Antibody replacements and predicted binding to ribosomal protein uS19

A tyrosine on a strand, with a proline close by, is the most distinctive residue of the site considered here on the target, small ribosomal subunit protein uS19. The binder is an antibody Fv made of VH and VL chains. All structures and outcomes below are computed predictions, and none has been tested by experiment.

Target sequence: MPRSVKKGPFYDNHLLVKVLKQKDLKNKKVIKTWSRRSTILPQFRGNTFAVYNGRVHIPVYINEDMVGHKLGEFSPTRTYRGHDKKDKKIQKK

Starting design: VH: EVQLVQSGAEVKKPGESLKISCKGSGYDFDNYYIGWVRQMPGKGLEWMGIINEAIDFFNYSPSFQGQVTISADKSITTAYLQWSSLKASDTAMYYCARVSIHHHGGVVDLWGQGTLVTVSS VL: DIVMTQTPLSSPVTLGQPASISCRSSQSLGSKIVPTQLSWLQQRPGQPPRLLIYEVSNRFSGVPDRFSGSGAGTDFTLKISRVEAEDVGVYYCMQSKNEPYTFGGGTKVEIK

Predicted starting complex, target first:
């Protein structure tokens, strides 16, 4: 749901800029973002955003039905917190 | 041609290390995940983990966390599965598979030919 | 983890007769906003798996129309309208809604 009508829907402007830069590309690149709170704009359709969930970036392909929702709604924050510095070091071995 | 080509079969002893590879070609490697799947002899499919290096995404199934290392080198369009110390129970067929990210995400539409790993005393 | 339960484990079928394979997930795979991420795979003897059906009911390119998928929520079905000799193999359902992705236990289709 957007914020109040007076303020308009929140979104980080740099996301829209990246979307517009690749508007006419046949093979769009995934847009990596931490902006879970951004409202999905109509211009975002057909793009994929890799949205951070506290651990990794979850790719989210934007369709018509997602417009008006927040990016973070499609990149759930997990309740399990098993990943810390020690765990990452072990995985990278 | 769009394909995933895996490294050849391996015969190893317990305690040895191993790194097997999966090379993708004919498509934009950075726009898909690569997943690894284990199939123990006579058994079903088990998802091990998934990676896309370009977006710094990786995830391991809980039973494989800490047991293997999944990595990729996008500059040569290759994913890897690695053991630091093999066990006899690691004897299996290992597949890599391509997973869509864009349009129709989460679809596993391409499989490697498999790498048979045999670990025996 | 989403548990995928597949039945039957084995389906011996007379050539030309239908086969039906059921898959049940431990939680709903669908929503009205995001396509239901349920796939069906086929593994012929000695071969890697291949994609048959994605998003419940979409046949992948090159898959014969005798294969169809249906279902919603937690209950899904793969049907082969007339089993042919080339359809022998093991069939898996797979969910890709949540990580880790998970498979059903497999259904062996064989000619009796």
């Amino acid at each position: 749901m957007p914020r109040s009508v007076k303020k308009g829907p929140f979104y980080d402007n740099h996301l829209l800029v990246k979307v517009l830069k690749q508007k006419d590309l046949k093979n769009k690149k995934v847009i990596k973002t931490w902006s879970r709170r951004s409202t999905i704009l109509p211009q975002f359709r057909g793009n994929t955003f890799a949205v951070y969930n506290g651990r990794v970036h979850i790719p989210v392909y934007i369709n018509e039905d997602m417009v008006g929702h927040k990016l973070g709604e499609f990149s759930p924050t997990r309740t399990y917190r098993g990943h810390d510095k020690k765990d990452k070091k072990i995985q990278k071995k | 041609e769009v394909q995933l080509v895996q490294s050849g079969a391996e015969v190893k002893k317990p305690g040895e290390s191993l790194k097997i590879s999966c090379k993708g070609s004919g498509y934009d490697f950075d726009n898909y995940y690569i997943g690894w799947v284990r199939q123990m002899p006579g058994k079903g499919l088990e998802w091990m983990g998934i990676i896309n290096e370009a977006i710094d995404f990786f995830n391991y199934s809980p039973s494989f966390q800490g047991q293997v290392t999944i990595s990729a080198d996008k500059s040569i369009t290759t994913a890897y599965l690695q053991w630091s110390s093999l066990k006899a129970s690691d004897t299996a067929m290992y597949y890599c598979a391509r997973v869509s990210i864009h349009h129709h995400g989460g679809v596993v539409d391409l499989w490697g030919q498999g790498t048979l790993v045999t670990v025996s005393s | 983890d989403i548990v995928m339960t597949q039945t039957p484990l084995s389906s011996p079928v007379t050539l030309g007769q239908p086969a039906s394979i059921s898959c049940r997930s431990s939680q709903s795979l669908g929503s009205k906003i995001v396509p239901t991420q349920l796939s069906w795979l086929q593994q012929r003897p000695g071969q890697p798996p291949r994609l048959l059906i994605y998003e419940v009911s979409n046949r992948f390119s090159g898959v014969p129309d005798r294969f169809s998928g249906s279902g919603a929520g937690t209950d899904f079905t793969l049907k082969i309208s007339r089993v042919e000799a080339e359809d022998v193999g093991v069939y898996y359902c797979m969910q890709s809604k949540n990580e880790p992705y998970t498979f059903g236990g497999g259904t062996k289709v064989e000619i009796k």

Numbering runs sequentially along each chain and follows no antibody scheme. Each mutant is made from the template, meaning the best design so far, and is compared with it.

VH I101 lies in CDR-H3. The starting template has no reliable placement on the target, so its contacts are unknown. Does VH I101L leave binding intact?

Prediction: Yes, essentially untouched, and the template stays as it is. The mutant's placement is also uncertain. Leucine matches isoleucine in size and hydrophobicity, which may be why so little changes.

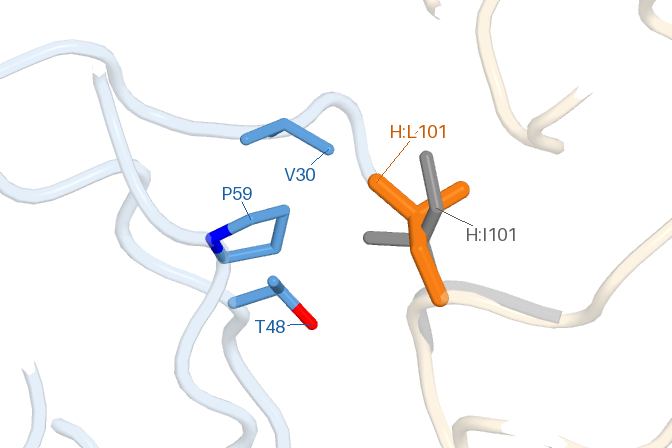
VH I101L with target V30, T48 and P59, showing the old side chain in gray, the new one in orange and target residues in blue. These views use one predicted model apiece and draw its polar contacts as dashes; the description keeps to bonds found in a majority of the models.

Say we engineer VH N59E + H103I into the binder, changing CDR-H2 and CDR-H3 positions with no known partners. Gain, loss, or no real change in binding?

Prediction: Loss. The mutant adds a negative charge and a hydrophobic side chain without settling on the target. Either replacement could be responsible.

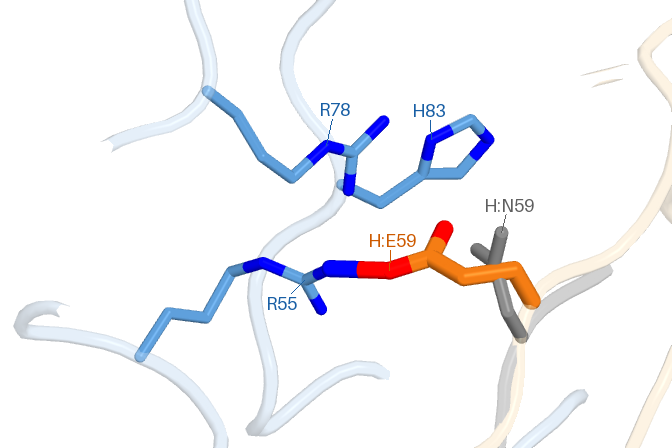
VH N59E with target R55, R78 and H83.

VH I55 is an aliphatic residue in CDR-H2, its contacts likewise unknown. Is the VH I55W mutant expected to keep, gain or lose binding?

Prediction: Likely to lose binding. Tryptophan may be too bulky here, although there is no dependable pose to show a clash.

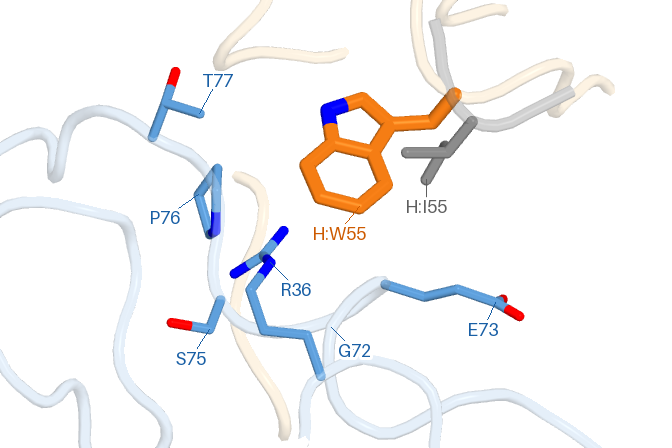
VH I55W, with the old binder laid onto the new pose, beside target R36, E73, P76 and T77.

VH F58 in CDR-H2 and VH H103 in CDR-H3 both carry rings. Does VH F58D + H103A leave binding intact?

Prediction: No, it impairs binding. The complex remains unresolved. Removing the rings may cost packing surface, but the effects of the two replacements cannot be separated.

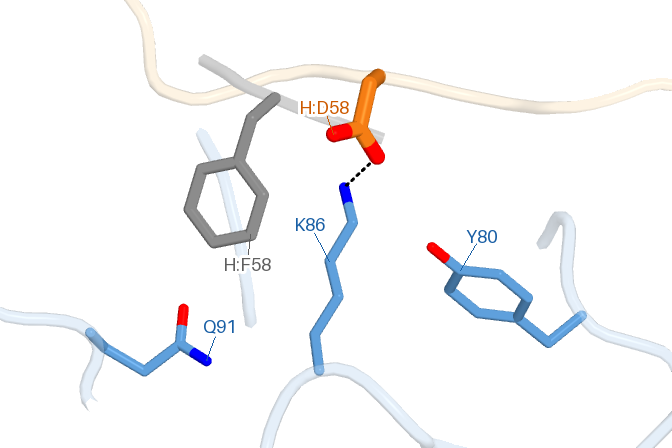
VH F58D with target Y80, K86 and Q91.

Suppose we make VH Y33R + I101L, pairing a CDR-H1 replacement with the earlier leucine. Gain, loss, or no real change?

Prediction: Loss. No trustworthy contacts emerge. Since VH I101L alone is about neutral, suspicion falls on the arginine, whose positive charge may suit this lysine-rich target poorly.

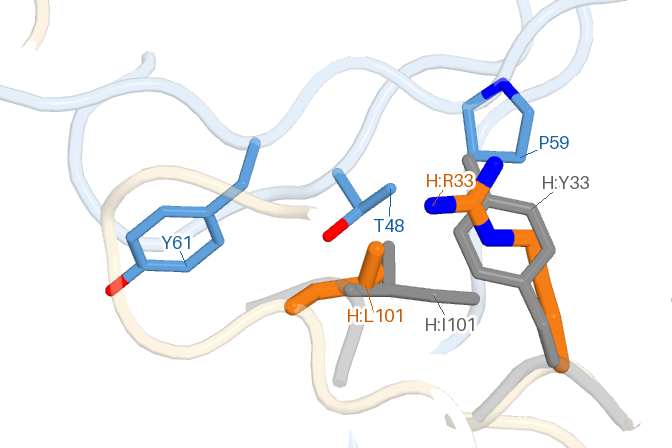
VH Y33R + I101L, with the old binder laid onto the new pose, beside target T48, P59 and Y61.

VH Y33L exchanges the same CDR-H1 tyrosine for an aliphatic residue. Should we expect this mutant to keep, gain or lose binding?

Prediction: Likely to lose binding. Hydrophobicity alone apparently does not substitute for tyrosine in this template, though the placement is too uncertain to say why.

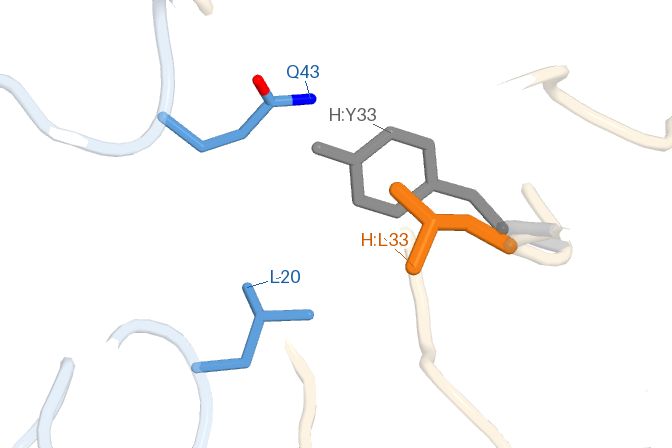
VH Y33L, with the old binder laid onto the new pose, beside target L20 and Q43.

Back in CDR-H3, VH I101W puts an indole ring in place of a branched aliphatic side chain. Does it leave binding intact?

Prediction: No, it weakens binding. There is still no firm pose, but with leucine tolerated and tryptophan disfavored, a limit on size is plausible.

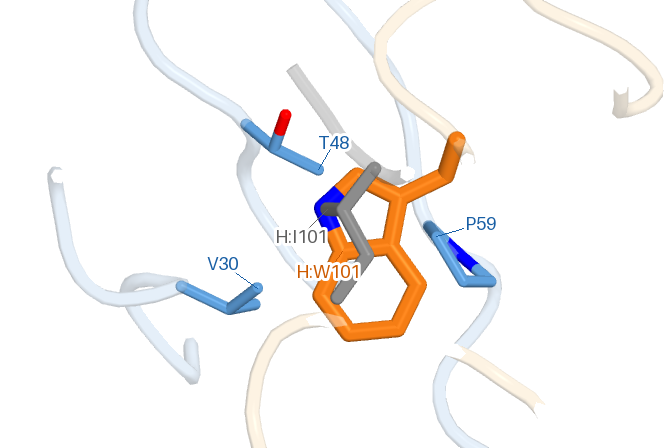
VH I101W with target V30, T48 and P59.

Say we introduce VH D28W + I55S, making an acidic CDR-H1 position aromatic and a hydrophobic CDR-H2 position polar. Gain, loss, or no real change?

Prediction: Loss. The missing charge, the added bulk or the reduced hydrophobic surface could each contribute, and no reliable contacts are available to decide among them.

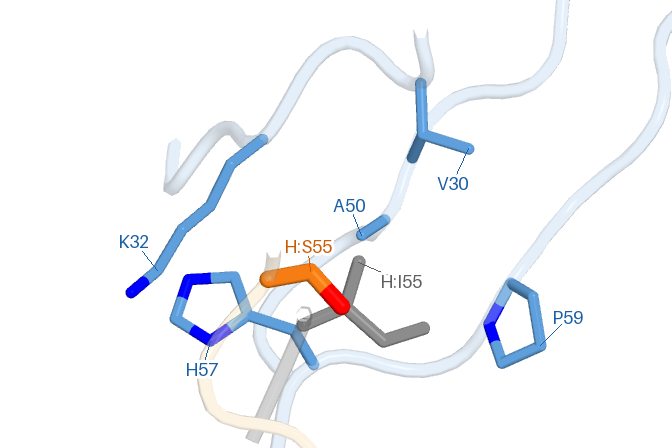
VH I55S with target V30, K32, A50, H57 and P59.

VH H102, in CDR-H3, also has no established partner in the template. Is VH H102W expected to keep, gain or lose binding?

Prediction: Likely to lose binding. The binder again fails to dock convincingly. Tryptophan is larger than histidine and hydrogen bonds differently, and either difference might matter.

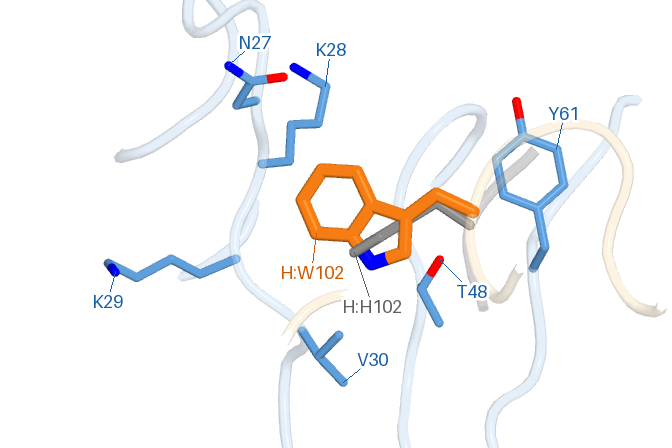
VH H102W with target K28, K29, V30, T48 and Y61.

VL I33 sits in CDR-L1, with no contacts that can be assigned. Does VL I33F leave binding intact?

Prediction: Yes, and it improves it, so this mutant becomes the template. The complex now has a well-defined pose. VL F33 rests against target D65, M66 and F74, while a backbone hydrogen bond links it to target N63. The flat ring probably covers the methionine and phenylalanine patch better than isoleucine can, helping to hold the antibody in one orientation.

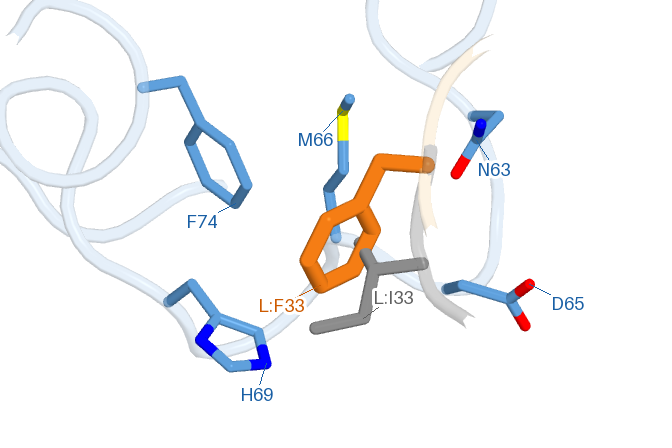
VL I33F with target N63, D65, M66, H69 and F74.

In this template, VH I101 lies against target P59. Say we engineer in VH I101T. Gain, loss, or no real change?

Prediction: A large loss. The defined pose disappears. Threonine keeps isoleucine's branching but is shorter and brings a hydroxyl to a nonpolar contact. Together with the leucine and tryptophan mutants, this suggests a preference for a medium-sized hydrophobic side chain.

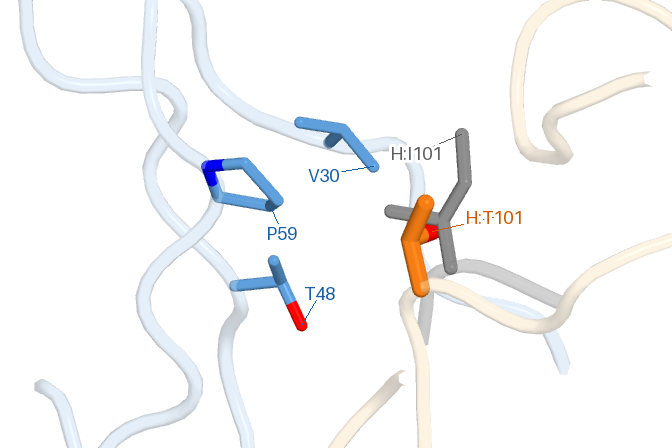
VH I101T with target V30, T48 and P59.

VH N31, in CDR-H1, hydrogen bonds to the backbone of target K28 and V30 and touches target K29. Would VH N31H keep, gain or lose binding?

Prediction: Likely to lose binding, by a wide margin. The mutant cannot be placed with confidence. Histidine can form hydrogen bonds, but its ring probably cannot meet this loop's backbone with the geometry of asparagine's amide.

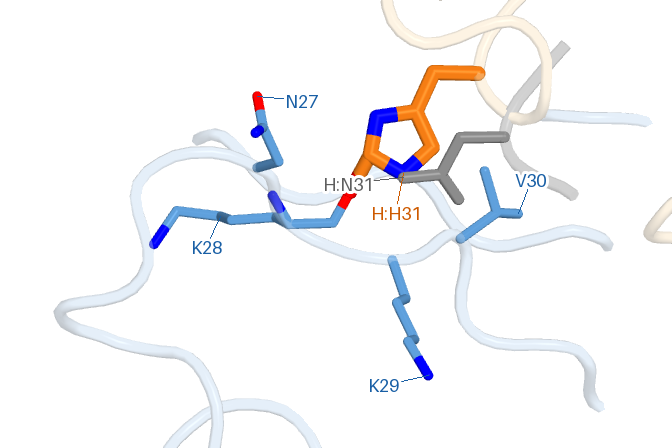
VH N31H with target N27, K28, K29 and V30.

VH H103 leans on target Y61 and hydrogen bonds to it. Does VH H103E leave binding intact?

Prediction: Yes, and it improves it, so VH H103E joins VL I33F in the template. Glutamate stays against target Y61 without the hydrogen bond. Elsewhere, VH F57 gains contact with target P59, and VH N31 loses its bond to the backbone of target V30. These exchanges do not clearly explain the gain, though a negative charge may complement so basic a target.

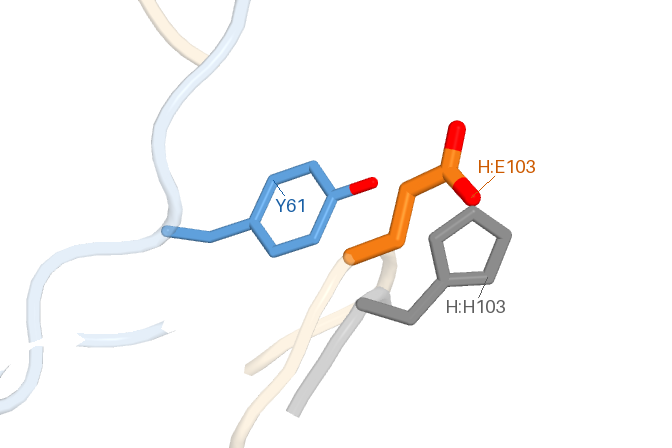
VH H103E with target Y61.

VH N31 now bonds to the backbone of target K28 and still touches target K29. Suppose we make VH N31L. Gain, loss, or no real change?

Prediction: A large loss. Leucine contacts target N27 and K29, and VL F33 additionally reaches target H69, but the bond to target K28 is gone. Leucine is close to asparagine in size, so the likely cost is the missing amide, for which extra packing does not compensate.

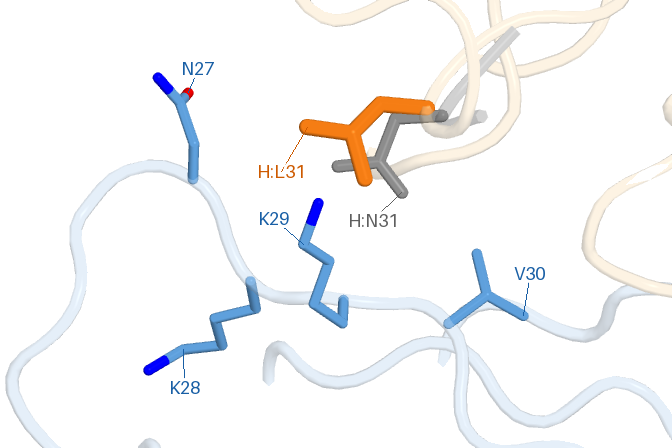
VH N31L with target N27, K28, K29 and V30.

VH Y33 sits against the ring of target P59. Is the VH Y33V mutant expected to keep, gain or lose binding?

Prediction: Likely to lose a great deal of binding. The pose becomes unreliable. Valine may be too short to reach the proline, and this template seems to depend on that contact when nothing else is changed.

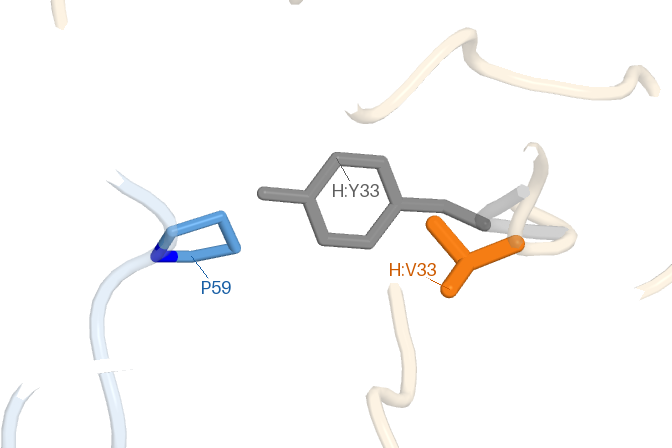
VH Y33V, with the mutant laid onto the template's pose, beside target P59.

VH N31V places a small branched side chain where asparagine meets target K28 and K29. Does it leave binding intact?

Prediction: No, it severely impairs binding. No convincing placement remains. Valine's side chain cannot hydrogen bond, and with histidine and leucine also faring badly, the position appears to need both the shape and the polarity of asparagine.

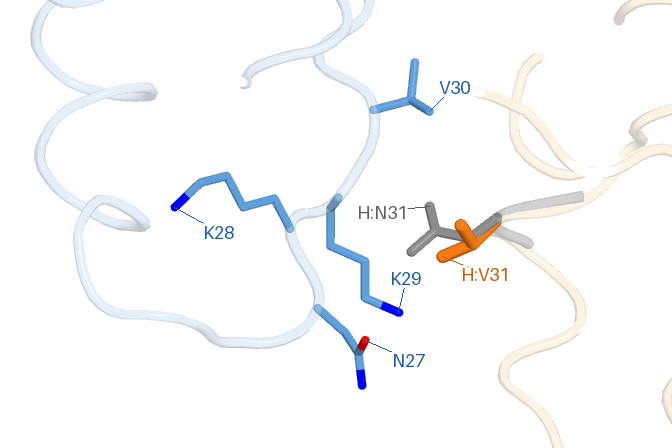
VH N31V, with the mutant laid onto the template's pose, beside target N27, K28, K29 and V30.

VH H102 hydrogen bonds to T48 on a target strand. Say we introduce VH H102N. Gain, loss, or no real change?

Prediction: Loss. Asparagine retains the bond to target T48, the pose shifts, and VH I101 picks up contact with target V30, so the contacts offer no clear explanation. Since the larger tryptophan also loses ground, histidine's particular size and shape may matter.

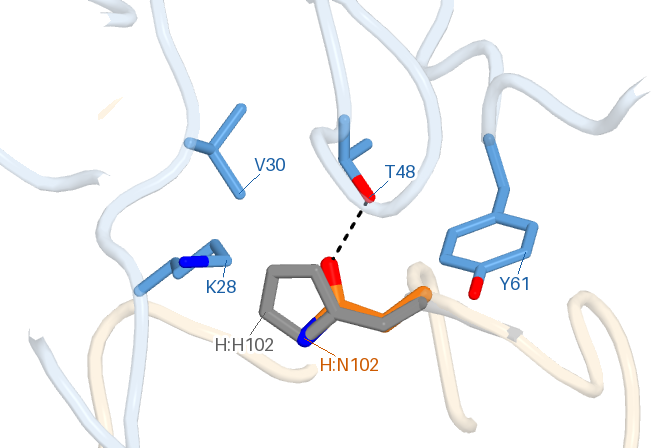
VH H102N with target K28, V30, T48 and Y61.

VH Y33 contacts target P59, while VL V34 in CDR-L1 has no consistent partner. Should VH Y33N + VL V34Y keep, gain or lose binding?

Prediction: Likely to gain binding, by a wide margin, and the mutant becomes the template. VH N33 only grazes target P59, whereas VL Y34 hydrogen bonds to the backbone of target Y61 and nestles against target Y61 and M66. The pose shifts, and VH N31 regains its bond to the backbone of target V30. VH D56 now touches target K32 and pairs backbone to backbone with target H57.

The new tyrosine plausibly spans a gap that valine cannot, and the smaller residue at VH 33 may allow the shift. Neither replacement is tested alone, so the credit belongs to the pair.

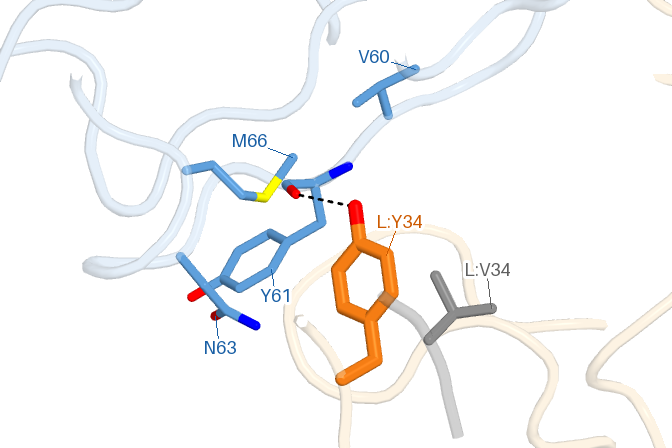
VL V34Y with target V60, Y61, N63 and M66.

The best design of the series carries VH Y33N + H103E and VL I33F + V34Y. It ranks far above the start in predicted binding, and its interface is modelled with confidence.

Final design: VH: EVQLVQSGAEVKKPGESLKISCKGSGYDFDNYNIGWVRQMPGKGLEWMGIINEAIDFFNYSPSFQGQVTISADKSITTAYLQWSSLKASDTAMYYCARVSIHEHGGVVDLWGQGTLVTVSS VL: DIVMTQTPLSSPVTLGQPASISCRSSQSLGSKFYPTQLSWLQQRPGQPPRLLIYEVSNRFSGVPDRFSGSGAGTDFTLKISRVEAEDVGVYYCMQSKNEPYTFGGGTKVEIK

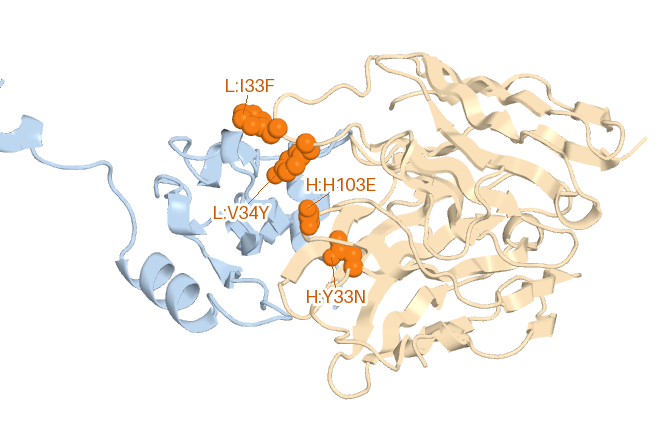
The whole final complex, with the target in pale blue, the binder in pale orange and the side chains that differ from the start as orange spheres.

Against this target, the predictions favor a binder that covers the stretch from target V56 to Y61 with largely nonpolar contacts and secures the surroundings with hydrogen bonds. In CDR-L1 they favor aromatic rings. VL F33 covers target D65, M66, H69 and F74, and VL Y34 offers target Y61 both packing and a hydrogen bond.

In CDR-H3, they favor a medium aliphatic residue at VH 101 against target V30 and P59, histidine at VH 102 for target T48, and glutamate at VH 103 beside target Y61. In CDR-H1, asparagine at VH 31 holds the backbone of target K28 and V30. In CDR-H2, VH I55 meets target V30, A50 and P59, VH F57 lies along target V56 to P59, and VH F58 touches target V56. VH D28 and D56 form modelled salt bridges with target K29 and K32 respectively, although no mutant isolates their value.

The predictions disfavor tryptophan at VH 55, 101 or 102, threonine at VH 101, asparagine at VH 102, and every replacement tried at VH 31. They also advise care at VH 33, where giving up tyrosine is favored only as asparagine accompanied by VL V34Y.